# Mutations in a minibinder against a Xanthomonadaceae sigma factor

The target is an RNA polymerase sigma factor from Xanthomonadaceae, or possibly one domain of it. Sigma factors direct bacterial RNA polymerase to promoters.

Target sequence: MAIDQTDITECYRRIHRPLHNVLMRLLWDGPECQDIAHDAFVRVWNRAGTVDRAALDSLVYATALNLAKNRLRWLGLRRLVGMEHADAAQAEDASPGDSPALRQALSHLPQGQRIVLLLSDIAGFSTAEIAGMLAIPAGTVSSRRHTALRRLRIFLDDSDG

The starting binder is a 63-residue miniprotein that engages it through two helices.

Starting sequence: MSRRERERRKRELQRRMIRLKEAVYDLQDEADRSGGEEAARLEAEVERLDDALLRAKREYFRL

The two are predicted to dock like this:
Amino acid sequence: MAIDQTDITECYRRIHRPLHNVLMRLLWDGPECQDIAHDAFVRVWNRAGTVDRAALDSLVYATALNLAKNRLRWLGLRRLVGMEHADAAQAEDASPGDSPALRQALSHLPQGQRIVLLLSDIAGFSTAEIAGMLAIPAGTVSSRRHTALRRLRIFLDDSDG
Amino acid sequence: MSRRERERRKRELQRRMIRLKEAVYDLQDEADRSGGEEAARLEAEVERLDDALLRAKREYFRL
């Protein structure tokens, strides 16, 4: 099934904001998120001859998340190496849409739990869709979401103390 | 604790945090390829290592 440029433009209009919001809560780095989102759209366009129009949005998300996982591993290690400056940079780039307590709690979730939570509760994907995007069992998706919500509540309760 | 001892401890914690972070990523990749009880066990281990990483980070900033 061939998609055309109009399909990509419509997809961008539908998902660029929620995709950016998901990526920001993983990376906390506006320029990196912008680069990843653009790269994901380019990669999906370059594969247009094999893309089902109905699966376009989820394919862009899946592509962006694979790129983000690679960046997270590298950025996470780099931040540990240069540790004394990382927290100040995040404070400067804080999103006005999140409370400081929520941002801190999300940053303490393991990556796999955070990704599942963001896809289900910000991007609105079903368990089955998330399982397909991440190439993991649906049971793993459900358990990661459940654990993420429980940990988030604990962190938010501690930050009230 | 002397200044020299404090700096050595900070380096030890930093190396430990790097090893923990790498182990967490490797275990998450393995959990992604697993199912059932094996995936649940690996997920629990990821959570334990991530908590250890958080504790090491807190100690680092207290020095």

The target's site is largely helical and comprises the stretch from Lys69 to Asp87, a segment around Pro110, and a region running from Ala135 to Arg151. All structures and outcomes here are computed, with a predicted interface score judging each effect and nothing measured in the laboratory. Each design is compared with the reference, the best design up to that point.

## A31L

A31L, in the binder's first helix, underperforms in silico. Ala31 only grazes target Arg144, and with leucine the complex is no longer predicted with confidence. The larger side chain may lack room.

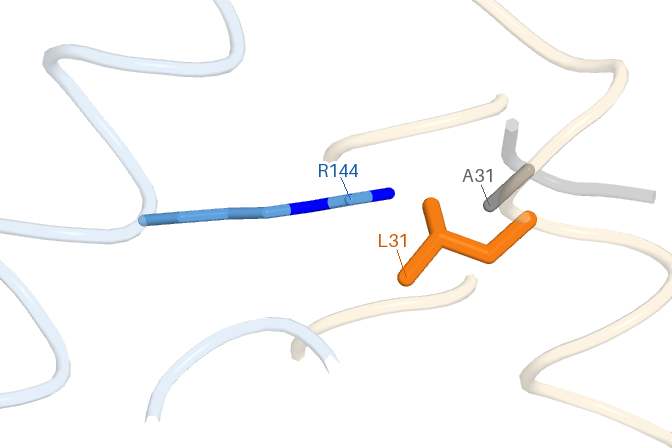
A31L near target Arg144, with the old side chain gray, the new one orange and target residues blue. Throughout, dashed lines are the polar contacts of just the one model drawn; the description keeps to bonds found in a majority of the models.

## K21I/Q28D/E47D

K21I/Q28D/E47D is expected to reduce affinity. In the reference, binder Lys21 lies against target Gly76, Leu77 and Leu80, binder Gln28 skims target Pro110 to Gly112 and Arg144, and binder Glu47 forms salt bridges with target Arg150 and Arg151. A shorter aspartate might not reach those arginines, but the variant has no reliable placement and no single mutation can be blamed.

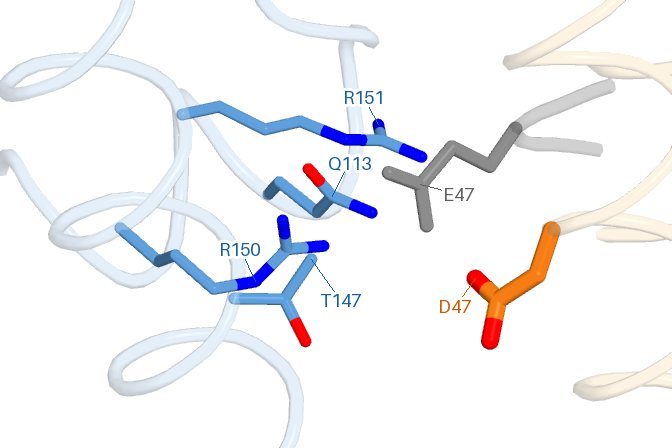
E47D beside target Gln113, Thr147, Arg150 and Arg151.

## K21M/V24I/K57F

K21M/V24I/K57F is inferior by the score. The binder loses two lysines, Lys21 near target Leu80 and Lys57 against target Met83, while its Val24 has no consistent partner. Greater hydrophobicity looks suited to these surfaces, yet the docking becomes uncertain, for reasons the contacts do not reveal.

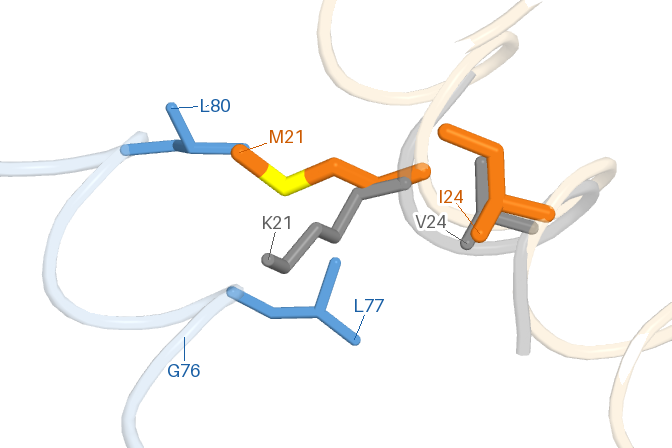
K21M and V24I, overlaid on the reference pose, near target Gly76, Leu77 and Leu80.

## I18S

I18S is expected to reduce affinity and leaves the binding mode unresolved. Binder Ile18 rests on target Leu80, and a small, polar serine probably cannot replace that hydrophobic cover.

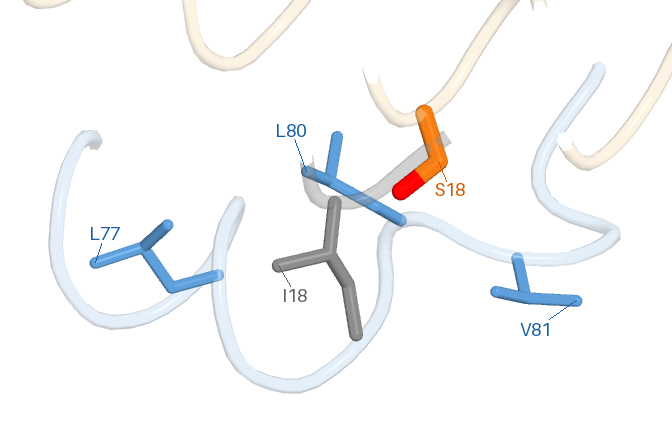
I18S near target Leu77, Leu80 and Val81.

## D26A/D32E/D50L

D26A/D32E/D50L underperforms in silico, with no dependable complex. It removes the salt bridge from binder Asp26 to target Arg73, lengthens the acid that meets target Ile136 and Arg144, and replaces binder Asp50 beside target Pro110. These effects cannot be separated.

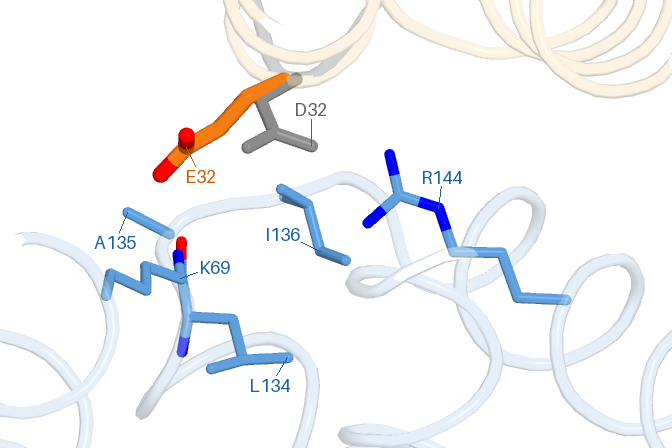
D32E, overlaid on the reference pose, near target Lys69, Ile136 and Arg144.

## M17F/A31G/D32F

M17F/A31G/D32F is inferior by the score, and its placement is uncertain. Binder Met17 originally touches target Leu80 and Met83. Besides putting a rigid ring there, the design gives up the salt bridge from binder Asp32 to target Arg144 and introduces a glycine that may weaken the helix. Any of these could contribute.

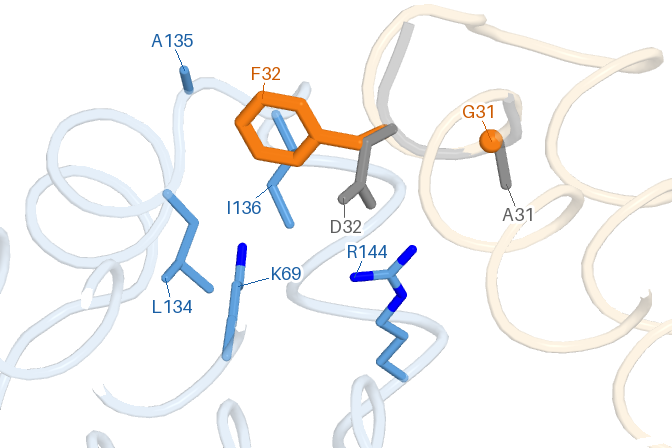
D32F and A31G, overlaid on the reference pose, near target Lys69, Ile136 and Arg144.

## Q28L

Q28L is expected to reduce affinity. Although binder Gln28 makes only marginal contacts, leucine leaves the complex poorly defined. A purely nonpolar group may be unsuitable near the target's Gly112 backbone and charged Arg144.

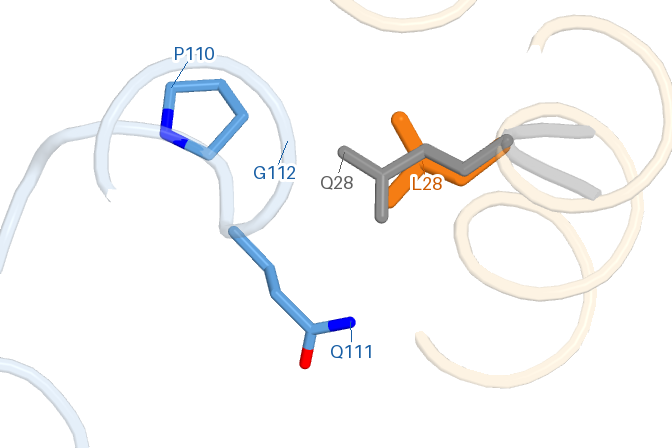
Q28L, overlaid on the reference pose, near target Pro110, Gln111 and Gly112.

## Y25W/Q28L/E43W

Y25W/Q28L/E43W underperforms in silico and yields no trustworthy arrangement. In the reference, binder Tyr25 hydrogen-bonds to the backbone of target Leu72 and lies against Arg73 and Gln111, while binder Glu43 pairs with target Arg144. Since Q28L is unfavorable alone, the result says little about either tryptophan.

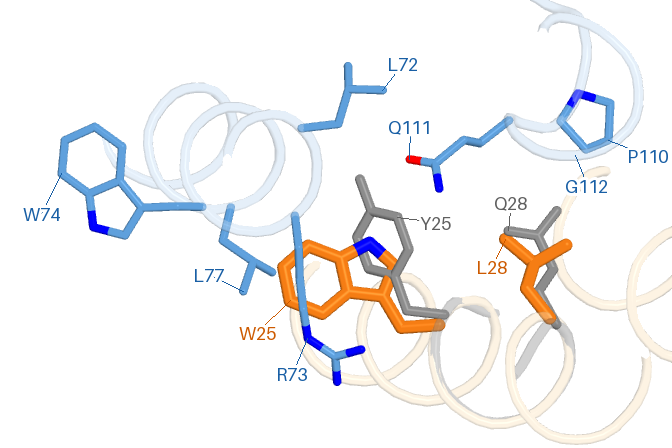
Y25W and Q28L, overlaid on the reference pose, near target Leu72, Arg73 and Pro110 to Gly112.

## Q14N/Y25E/Q28M

Q14N/Y25E/Q28M is inferior by the score, again without a settled binding mode. Binder Gln14 hydrogen-bonds to the backbone of target Leu80 and Val81, which asparagine may be too short to reach. The simultaneous loss of the binder's Tyr25 ring and Gln28 amide offers other explanations.

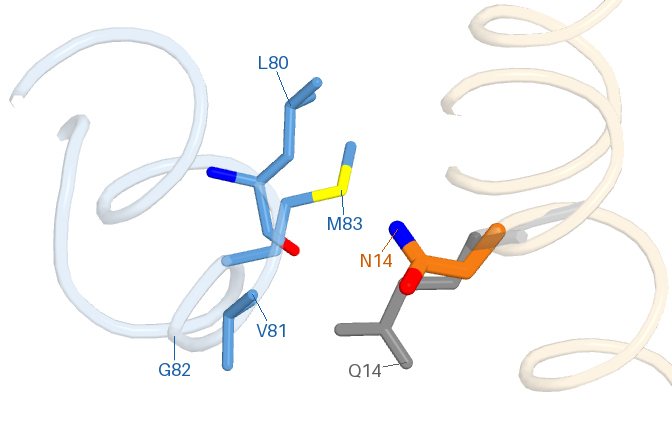
Q14N, overlaid on the reference pose, near target Leu80 to Met83.

## Q28R

Q28R is expected to reduce affinity, and the binder cannot be placed reliably. A long cation replaces glutamine near target Arg144, so charge repulsion or crowding is a plausible cause.

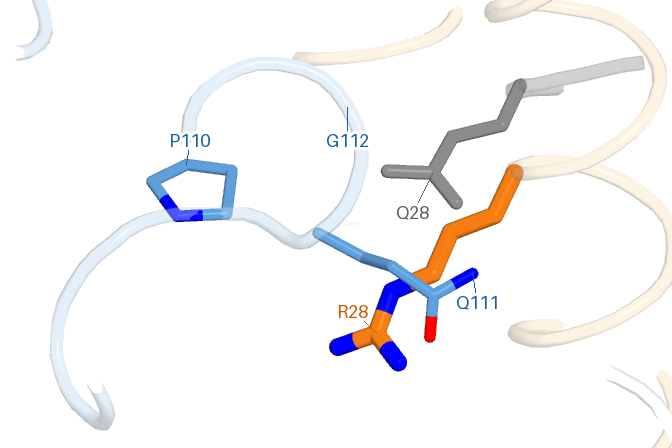
Q28R beside target Pro110, Gln111 and Gly112.

## D32N

D32N underperforms in silico and makes the predicted complex doubtful. Binder Asp32 touches target Ile136 and forms a salt bridge with Arg144. Asparagine has nearly the same shape but no charge, suggesting that the carboxylate matters.

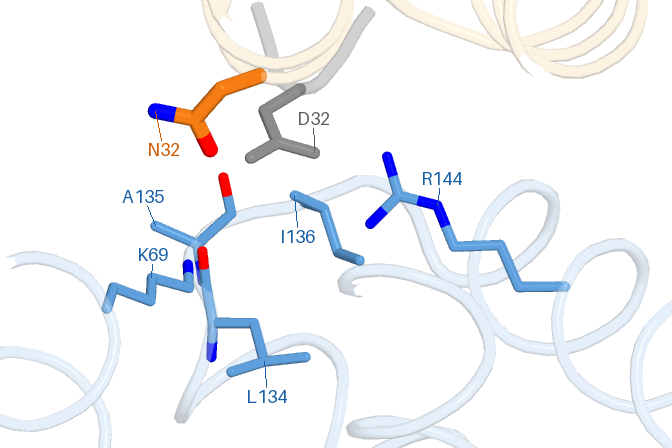
D32N, overlaid on the reference pose, near target Lys69, Ile136 and Arg144.

## D50F

D50F, in the second helix, is expected to enhance affinity greatly. Binder Asp50 contacts only target Pro110, whereas phenylalanine spreads across His108, Leu109 and Pro110. An aromatic face probably suits this patch better than a carboxylate with no salt-bridge partner. Although binder Lys21 loses contact with target Leu77, this design becomes the reference.

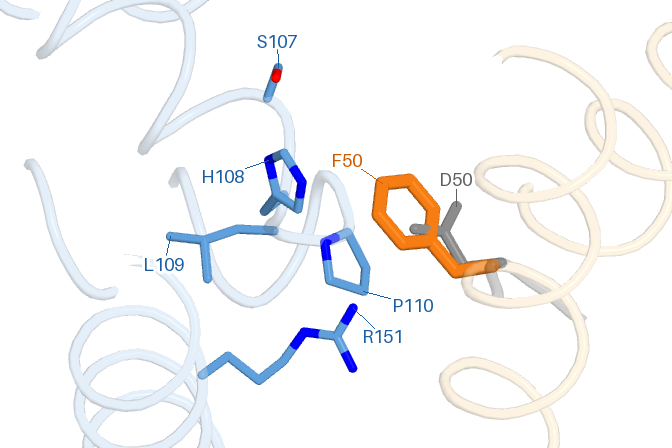
D50F beside target Ser107 to Pro110 and Arg151.

## E43L

Added to D50F, E43L is far inferior by the score. Binder Glu43 both lies against target Arg144 and forms a salt bridge with it. Leucine keeps the contact but loses the charge pairing, which may leave the arginine insufficiently compensated.

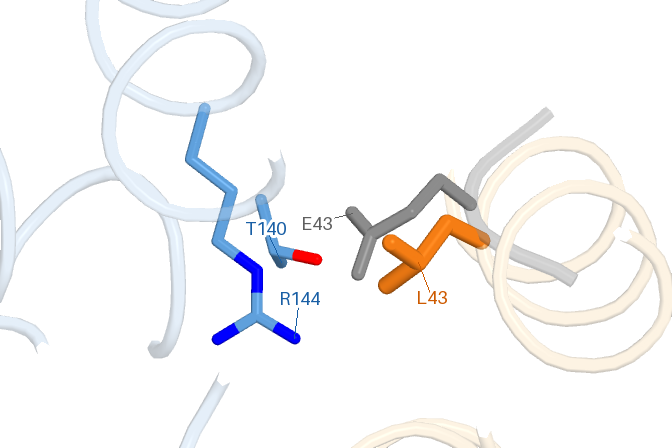
E43L beside target Thr140 and Arg144.

## Q28D/E43L/L49V

Q28D/E43L/L49V outperforms the D50F reference in silico and replaces it. In that reference, binder Gln28 simply rests against target Gly112. Aspartate hydrogen-bonds to the Gly112 backbone and engages target Arg144 through a salt bridge and a backbone hydrogen bond. Binder Leu43 now touches target Thr140 as well as Arg144, while binder position 49 has no persistent contact before or after.

One reading is that Asp28 takes over the charge pairing from Glu43, making leucine acceptable. However, neither Q28D nor L49V is tested alone, and Q28D also appears in the unfavorable K21I/Q28D/E47D, so the gain belongs to the combination.

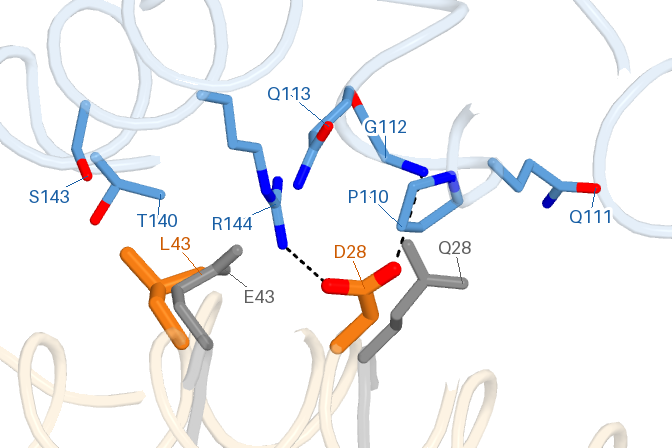
Q28D and E43L near target Pro110 to Gln113, Thr140 and Arg144.

## L43G

L43G is expected to reduce affinity relative to the new reference. Glycine loses leucine's contacts with target Thr140 and Arg144, and binder Asp28 loses its backbone hydrogen bond with Arg144. A side chain at position 43 may help hold the arginine in place, although glycine could also loosen the helix.

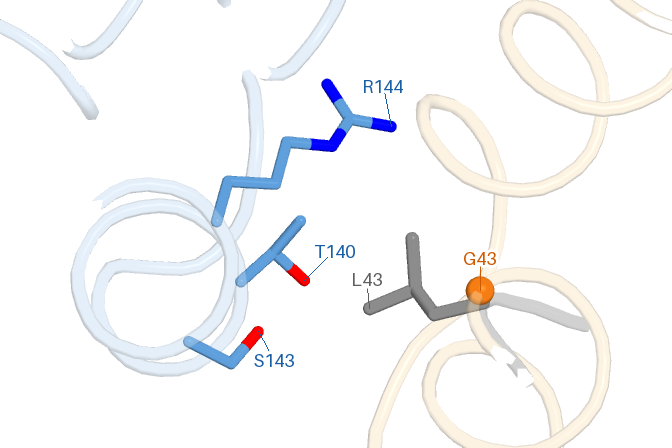
L43G near target Thr140, Ser143 and Arg144.

## D28Q/L43E/F50W

D28Q/L43E/F50W underperforms in silico. Binder Glu43 regains its salt bridge with target Arg144, but Gln28 only brushes target Gly112 and Arg144, losing aspartate's polar bonds. Binder Trp50 retains the phenylalanine's contacts and adds a hydrogen bond to the target's His108 backbone, while binder Gln14 loses its bond to target Leu80. Tryptophan's own effect cannot be separated from the two reversions.

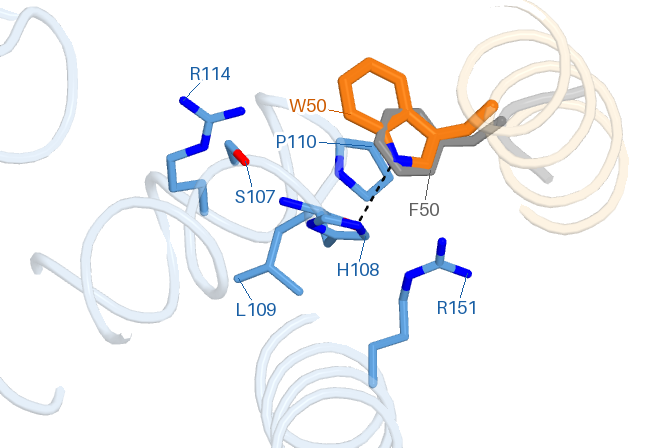
F50W beside target Ser107 to Pro110, Arg114 and Arg151.

## The final design

The best design overall carries Q28D/E43L/L49V/D50F. It is far superior to the starting binder by the score, and its interface is predicted with confidence.

Final sequence: MSRRERERRKRELQRRMIRLKEAVYDLDDEADRSGGEEAARLLAEVERVFDALLRAKREYFRL

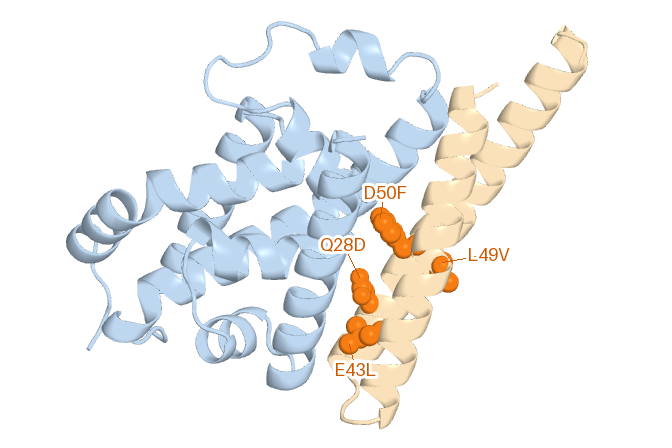
The final complex, with the target pale blue, the binder pale orange and the side chains that differ from the start as orange spheres.

## What the target wants from a binder

The predictions favor an aromatic side chain at binder position 50, covering target His108 to Pro110. Phenylalanine there is the only single mutation that enhances predicted affinity. Around target Arg144, they favor acids at binder positions 28 and 32 together with leucine at 43. That leucine is favorable only in the combination containing Asp28, and otherwise glutamate is preferred.

The modelled interface also uses binder acids at 26 and 29 for target Arg73, at 47 for Arg150 and Arg151, and at 51 for Arg151. Binder Met17, Ile18, Tyr60 and Phe61 cover the target's Leu80 and Met83 patch, while binder Gln14 and Tyr25 bond to target backbone. Of these positions, only 18 is tested alone, and it appears to need hydrophobic bulk.

The predictions disfavor serine at binder position 18, leucine or arginine at 28, leucine at 31, a neutral amide at 32 and glycine at 43. They also argue against removing a salt bridge to target Arg144 without supplying another.